The target is a YlbF family regulator from Methanomicrobia, possibly just one domain of the protein: MRFSKQEKNMKTMRAANIIEKDVILNMDETVAAEMEFYEQILKKFRSKYGDLTEFESKIANAELPEHPNWEKSIEYRNAYEELENLKRIKGVFDWILNSLTQQKHSSESAILQKPLRT

The starting design is an 83-residue minibinder: DELAELIDELSEEMGDDDEDVKEYYKKEIKDLVEEGNMNGDERKLFKLLFKFLIRHLPGRSIEEIVQLTIVIMQEVIEYDKNQ

Predicted complex (target, then binder):
């Protein structure tokens, strides 16, 4: 099935209307909880091993034994990257929620305004 | 490259039973990447968002999740252009 650009845009807007604010709020809360989990993990890693990049450099420069430090550096790096990914997702959800709030205010102001063509 | 990886991952998540639907959304994603001039960070975000939504919206069809991801990424791309 092939759609024109105009039909694609209307189908896209319909899909966005299917995703309710409550779903986005739940997703935003879920991301925040996962972020806190990784923040605590990273706090423990930073306390024990110091800055991630410096820790990795010491291993690479043989200033620390490769075992077990290399394995720990992988765990540390993975947790860091997971948190950075979650921050990006959180930003998207926060932005969507802000946009929905602005749409809600517009709808309240234009309560007699006709909906977008469906 | 990153586009090929994205398409391969989406194909795995969509399964084999919906080949016509799968091809439709592969084309939609390819068009979004090309027409939106998506940079590498935006392509990575598309993949992250899609995988996150798949994991946390198990009651939604794959079609709904792909459509939602596309809608969100279209808005992100427009926002980035207007910064």
């Amino acid at each position: 099935m092939r759609f024109s650009k105009q039909e694609k845009n209307m189908k896209t807007m319909r899909a966005a209307n299917i995703i309710e604010k409550d779903v986005i709020l739940n997703m935003d809360e879920t991301v925040a909880a996962e972020m806190e989990f990784y923040e605590q993990i990273l706090k423990k890693f930073r306390s024990k091993y110091g800055d991630l990049t410096e820790f990795e450099s010491k291993i690479a420069n043989a200033e620390l034994p490769e075992h077990p430090n290399w394995e720990k550096s992988i765990e540390y790096r993975n947790a860091y990257e997971e948190l950075e990914n979650l921050k990006r997702i959180k930003g998207v959800f926060d932005w969507i929620l802000n946009s929905l709030t602005q749409q809600k205010h517009s709808s309240e102001s234009a309560i007699l305004q006709k909906p977008l063509r469906t | 490259d990153e586009l090929a990886e994205l398409i391969d991952e989406l194909s795995e998540e969509m399964g084999d039973d919906d080949e016509d639907v799968k091809e439709y959304y592969k084309k939609e994603i390819k068009d979004l990447v090309e027409e939106g001039n998506m940079n590498g960070d935006e392509r990575k975000l598309f993949k992250l968002l899609f995988k996150f939504l798949i994991r946390h919206l198990p009651g939604r069809s794959i079609e709904e999740i792909v459509q939602l991801t596309i809608v969100i990424m279209q808005e992100v791309i427009e926002y980035d252009k207007n910064q």

The site is a mostly helical surface, with hydrophobic target residues such as I19, M27, I89, F93 and W95 alongside the charged E34 and R88. The binder meets it mainly with helices 3 and 4. Every structure and outcome here comes from computational prediction, with nothing measured in a laboratory. Edited residues always belong to the binder, and the residues they touch belong to the target.

## Candidate 1: Y79R

On binder helix 4, Y79 rests against target W95. Replacing it with arginine is predicted to strengthen binding over the starting design, and this candidate becomes the current lead. R79 still lies against W95. Arginine can stack its charged end on an aromatic ring, which may help, but the partner is unchanged and the contacts alone do not explain the gain.

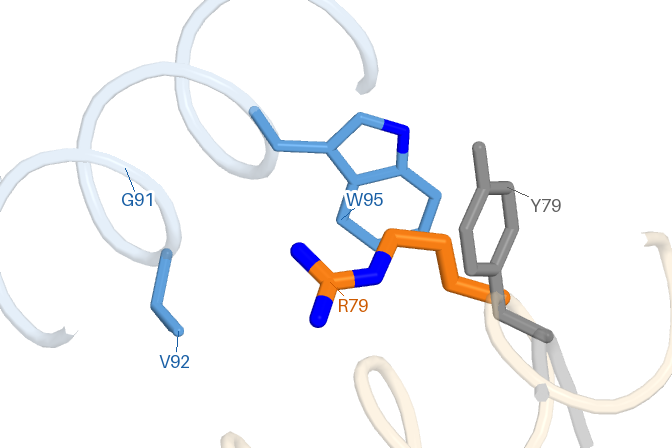
Y79R is shown with the old side chain in gray, the new one in orange, and target G91, V92 and W95 in blue. In every panel, a dashed line is a polar contact in that particular model; the discussion ignores those that don't recur across predictions.

## Candidate 2: R60K

R60, in a binder loop, only grazes target V23. With lysine there, predicted affinity is about the same, and the current lead stays. The pose shifts, yet K60 brushes V23 just as lightly, as might be expected when one long, positive side chain replaces another.

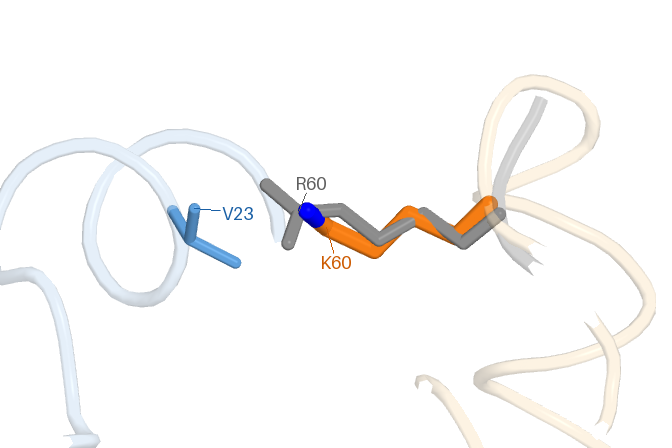
R60K is shown near target V23, with the old binder overlaid on the new pose.

## Candidate 3: F52R, L53S, H56N, V71A

On helix 3, F52 nestles among target M27, T30, V31, L86, I89 and F93, while L53 touches M27. H56 lies against M27 and T30 and hydrogen-bonds to E34. On helix 4, V71 meets A16 and I19.

The candidate is predicted to bind worse and is set aside. In a shifted pose, R52 forms a salt bridge with E34 but keeps only V31 of its old partners. S53 hardly reaches M27, N56 loses the hydrogen bond, and A71 keeps only I19. Lost hydrophobic packing probably outweighs the new charge pair, though no single edit can be blamed.

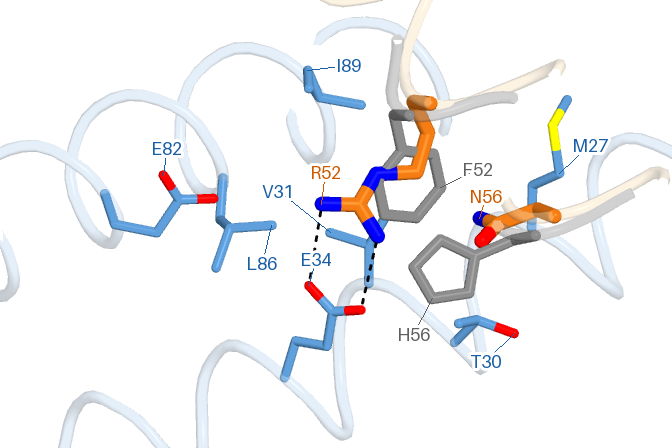
F52R and H56N are shown with target residues including M27, T30, V31 and E34.

## Candidate 4: E75L

E75 on helix 4 lies against target W95. Leucine in its place is predicted to boost binding, so E75L joins Y79R in the current lead. L75 keeps the W95 contact, the pose shifts, and binder D41 gains a backbone hydrogen bond to target R88. A nonpolar side chain likely suits the tryptophan's surroundings better than a carboxylate, which is costly to shield from water.

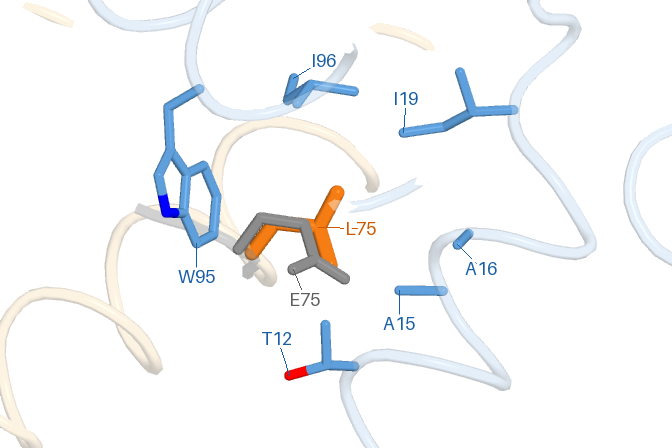
E75L is shown with target T12, A15, A16, I19, W95 and I96, with the old binder overlaid on the new pose.

## Candidate 5: G59D

G59 sits in a binder loop and makes no lasting contact with the target. Aspartate leaves predicted binding essentially unchanged and is not kept. D59 finds no steady partner either, which is probably why the added charge matters little.

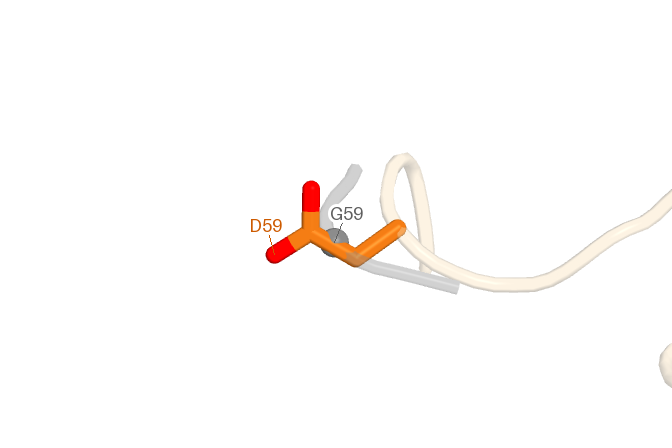
G59D is shown with no target residue near enough to draw.

## Candidate 6: V71A

In the current lead, V71 on helix 4 touches target A15 and I19. The alanine version is predicted to bind about equally well, so valine stays. A71 reaches A15, I18 and I19, binder I72 picks up I19, and binder K81 comes near the like charge of target K8. The helix seems able to settle around a smaller side chain.

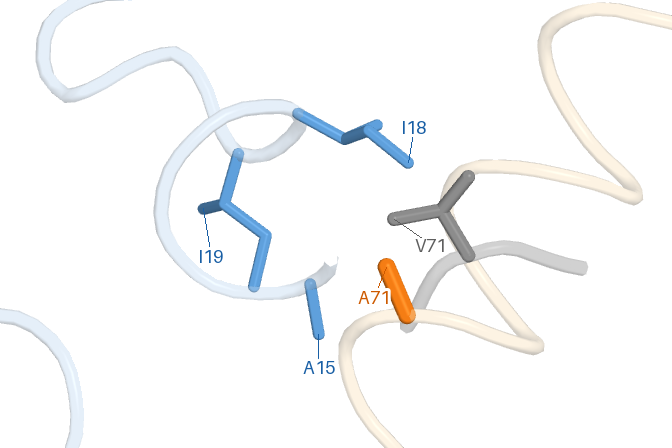
V71A is shown with target A15, I18 and I19.

## Candidate 7: L10V, Y25Q, K44F, L48I

L10 on helix 1 and Y25 on helix 2 have no regular target partners. On helix 3, K44 sits near the similarly charged target R88, and L48 touches N85.

Together the edits are predicted to strengthen binding, and all four enter the current lead. F44 rests on N85, and I48 spans N85, R88 and I89, while V10 and Q25 stay out of the interface. Binder L75 gains A16, and L45 loses R88. Relief of charge repulsion and broader packing are plausible causes, but the share of each edit is unknown.

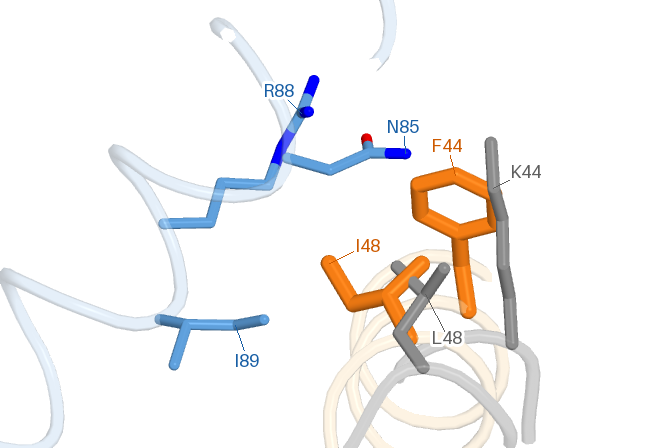
L48I and K44F are shown with target N85, R88 and I89.

## Candidate 8: F52D

This edit puts aspartate on helix 3 where F52 contacts target M27, T30, V31, L86, I89 and F93. Predicted affinity is far lower, and F52 stays. Of those partners D52 retains only I89, and its negative charge sits close to target E34. On helix 4, L75 also loses A16 and I19. The edit probably costs twice, by emptying a hydrophobic pocket and by adding repulsion.

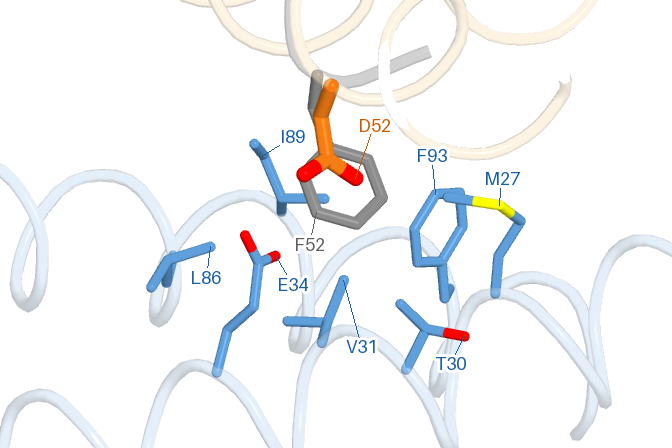
F52D is shown with target M27, T30, V31, E34, L86, I89 and F93.

## Candidate 9: F44E, I48L, V71A, Q74K

On helix 3, F44 touches target N85, and I48 touches N85, R88 and I89. On helix 4, V71 meets A15 and I19, while Q74 skims A15.

Predicted affinity hardly moves, so the current lead stands. E44 grazes R88, L48 holds N85 and I89, A71 meets I18 and I19, and K74 has no steady partner. Binder L45, L49 and L57 gain contacts, while H56 and L75 lose some. These changes may offset one another, and they suggest that neither F44 nor I48 is indispensable.

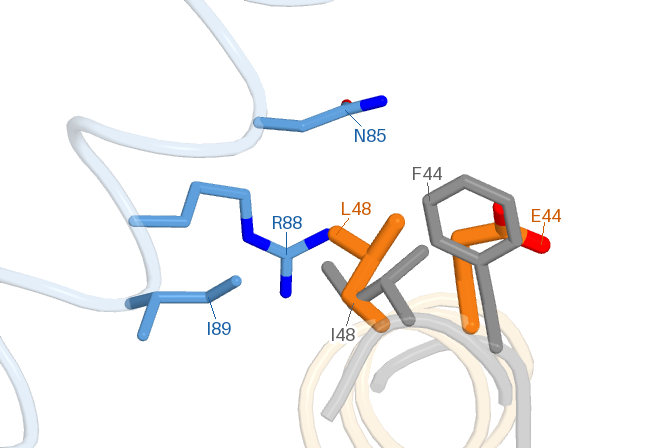
I48L and F44E are shown with target N85, R88 and I89.

## Candidate 10: L49H

L49 on helix 3 sits against target F93. Histidine here is predicted to weaken binding and is dropped. H49 touches I89 and V92 as well as F93, but binder L45 trades V92 for R88, and L75 loses A16 and I19. The polar ring may fit this hydrophobic spot poorly and disturb the packing elsewhere.

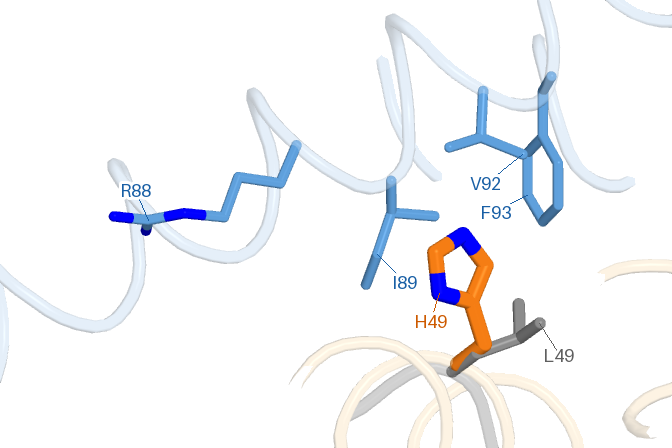
L49H is shown with target R88, I89, V92 and F93.

## Candidate 11: L49F

The same leucine, in contact with target F93, now becomes phenylalanine. This candidate is predicted to bind far worse, and L49 stays. Like histidine, F49 reaches I89, V92 and F93, and binder L45 again trades V92 for R88. Since this ring is nonpolar, size or shape is a likelier shared problem than polarity. Touching more residues need not mean fitting better.

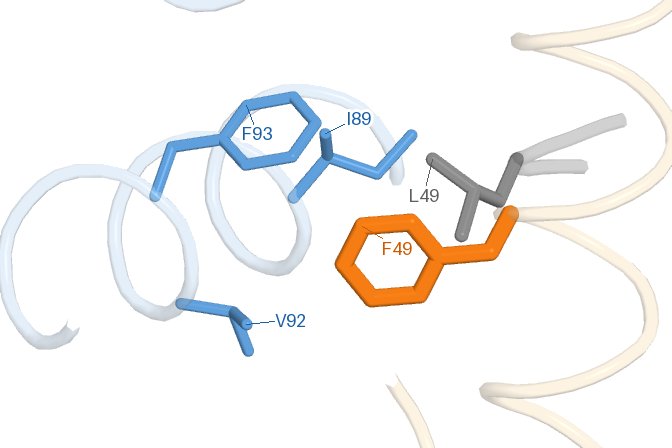
L49F is shown with target I89, V92 and F93.

## Candidate 12: I48F, L68F, V71L, L75I

I48 on helix 3 contacts target N85, R88 and I89. On helix 4, L68 brushes V23, V71 meets A15 and I19, and L75 lies among T12, A15, A16, I19, W95 and I96.

The combination is predicted to diminish binding and is not carried forward. F48 spreads over E82, N85, L86 and I89, F68 grazes I19, and L71 meets I18 and I19. I75 keeps only W95 and I96, and binder F52 loses F93. Isoleucine's different branching and the added bulk elsewhere may unseat the helices, but these effects cannot be separated.

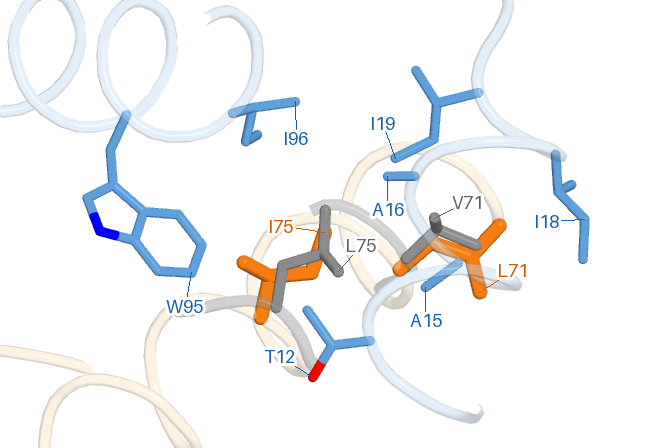
L75I and V71L are shown with target T12, A15, A16, I18, I19, W95 and I96.

## Candidate 13: E35S, L45A, L49Q, F52K

E35 on helix 2 has no consistent target contact. On helix 3, L45 touches target V92, L49 touches F93, and F52 fills the pocket around M27, V31 and I89.

Predicted binding is much weaker, and the current lead is retained. The binder can no longer be placed reliably on the target, so no new contacts can be trusted. Stripping three hydrophobic side chains from one helix likely removes much of its docking surface.

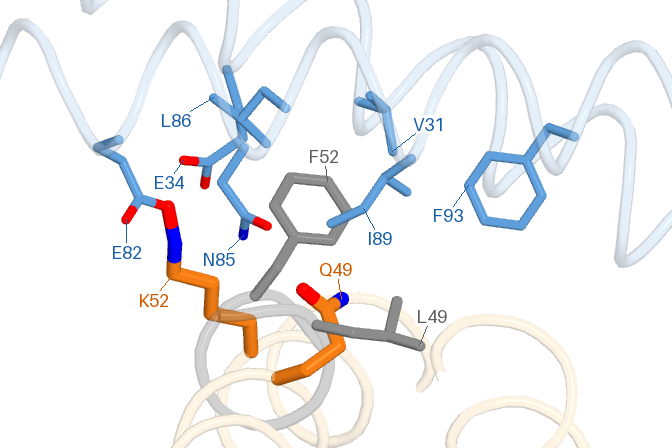
F52K and L49Q are shown with target residues including V31, E34, I89 and F93.

## Candidate 14: R79H

R79 on helix 4 lies against target W95. Histidine makes no appreciable difference to predicted binding, so arginine stays. H79 keeps W95 and adds P115, L116 and R117 near the target's C-terminus. Those extra contacts apparently bring little net benefit.

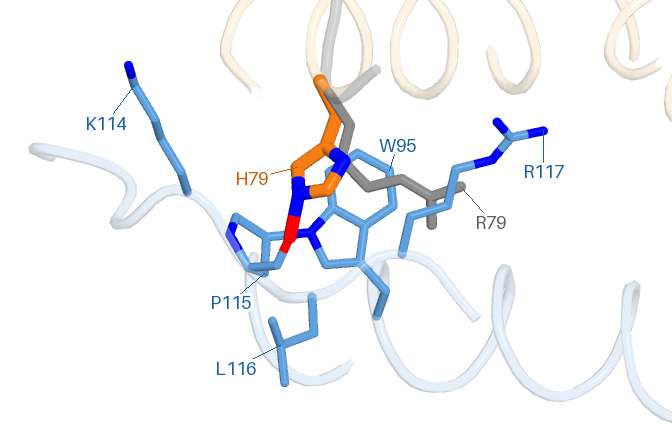
R79H is shown with target W95, K114, P115, L116 and R117, with the old binder overlaid on the new pose.

## Candidate 15: F44L, Q74M, E78Q, R79V

F44 on helix 3 rests on target N85. Along helix 4, Q74 skims A15, E78 touches T12 and R79 touches W95.

These edits are predicted to weaken binding sharply, and none is kept. L44 has no steady partner, M74 reaches K11, and Q78 and V79 retain T12 and W95 respectively. Binder I48 loses R88, and L75 loses A16. A short valine may cover W95 less well than arginine, but the modest contact changes do not fully explain so large a drop.

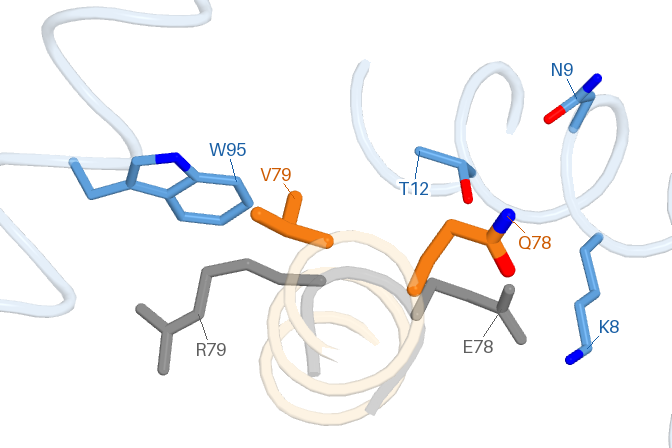
E78Q and R79V are shown with target K8, N9, T12 and W95.

## Candidate 16: E78D

E78 on helix 4 touches target T12, and aspartate shortens it while preserving the charge. Predicted affinity is much the same, and the current lead is unchanged. D78 has no persistent target contact, which suggests that this touch on T12 contributes little.

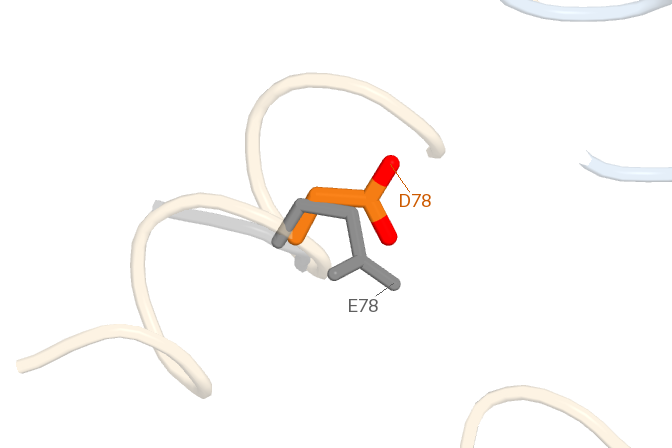
E78D is shown with the old binder overlaid on the new pose and no target residue near enough to draw.

## Candidate 17: L49W

Tryptophan replaces L49, the helix 3 residue that meets target F93. The candidate is predicted to bind much worse and is set aside. W49 contacts I89, V92 and F93, while binder F52 loses T30 and L75 loses A16 and I19. As with the other rings tried here, a bulky, rigid side chain probably keeps the rest of the interface from seating well.

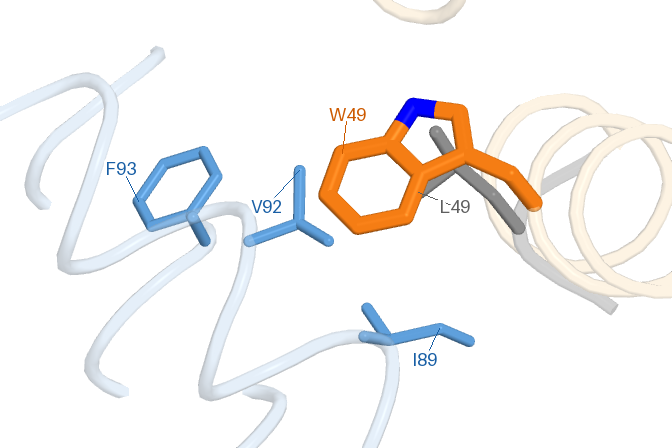
L49W is shown with target I89, V92 and F93.

## The final design

The best design overall is candidate 7, carrying L10V, Y25Q, K44F, L48I, E75L and Y79R: DELAELIDEVSEEMGDDDEDVKEYQKKEIKDLVEEGNMNGDERFLFKILFKFLIRHLPGRSIEEIVQLTIVIMQLVIERDKNQ

It is predicted to bind far better than the starting design, and its interface is modelled with confidence.

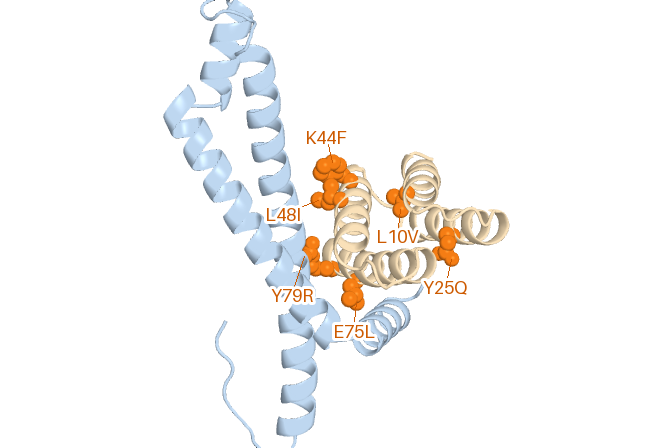
The final complex is shown with the target in pale blue, the binder in pale orange, and side chains that differ from the start as orange spheres.

## What this target wants

The predictions favor a closely fitted hydrophobic face on binder helix 3. F52 fills the pocket formed by target M27, T30, V31, L86, I89 and F93, while L49 meets F93, L45 meets V92, and I48 spans N85, R88 and I89. Polar binder residues complete the final interface: R55 pairs with target E34 and E82, H56 hydrogen-bonds to E34, and the loop residue R60 pairs with E20.

On helix 4, the predictions favor leucine over glutamate at 75, where it spans the target's I19 and W95 patches. At 79, against W95, they prefer arginine to tyrosine, with histidine about as good as arginine. Binder positions 59, 60, 71 and 78 tolerate the single edits tried. Positions 44 and 48 change only in groups, so their preferences are less certain, though avoiding a positive charge near target R88 may help.

The clearest things to avoid, by these predictions, are a charged residue in place of F52, a ring in place of L49, and wholesale loss of the hydrophobic side chains on helix 3.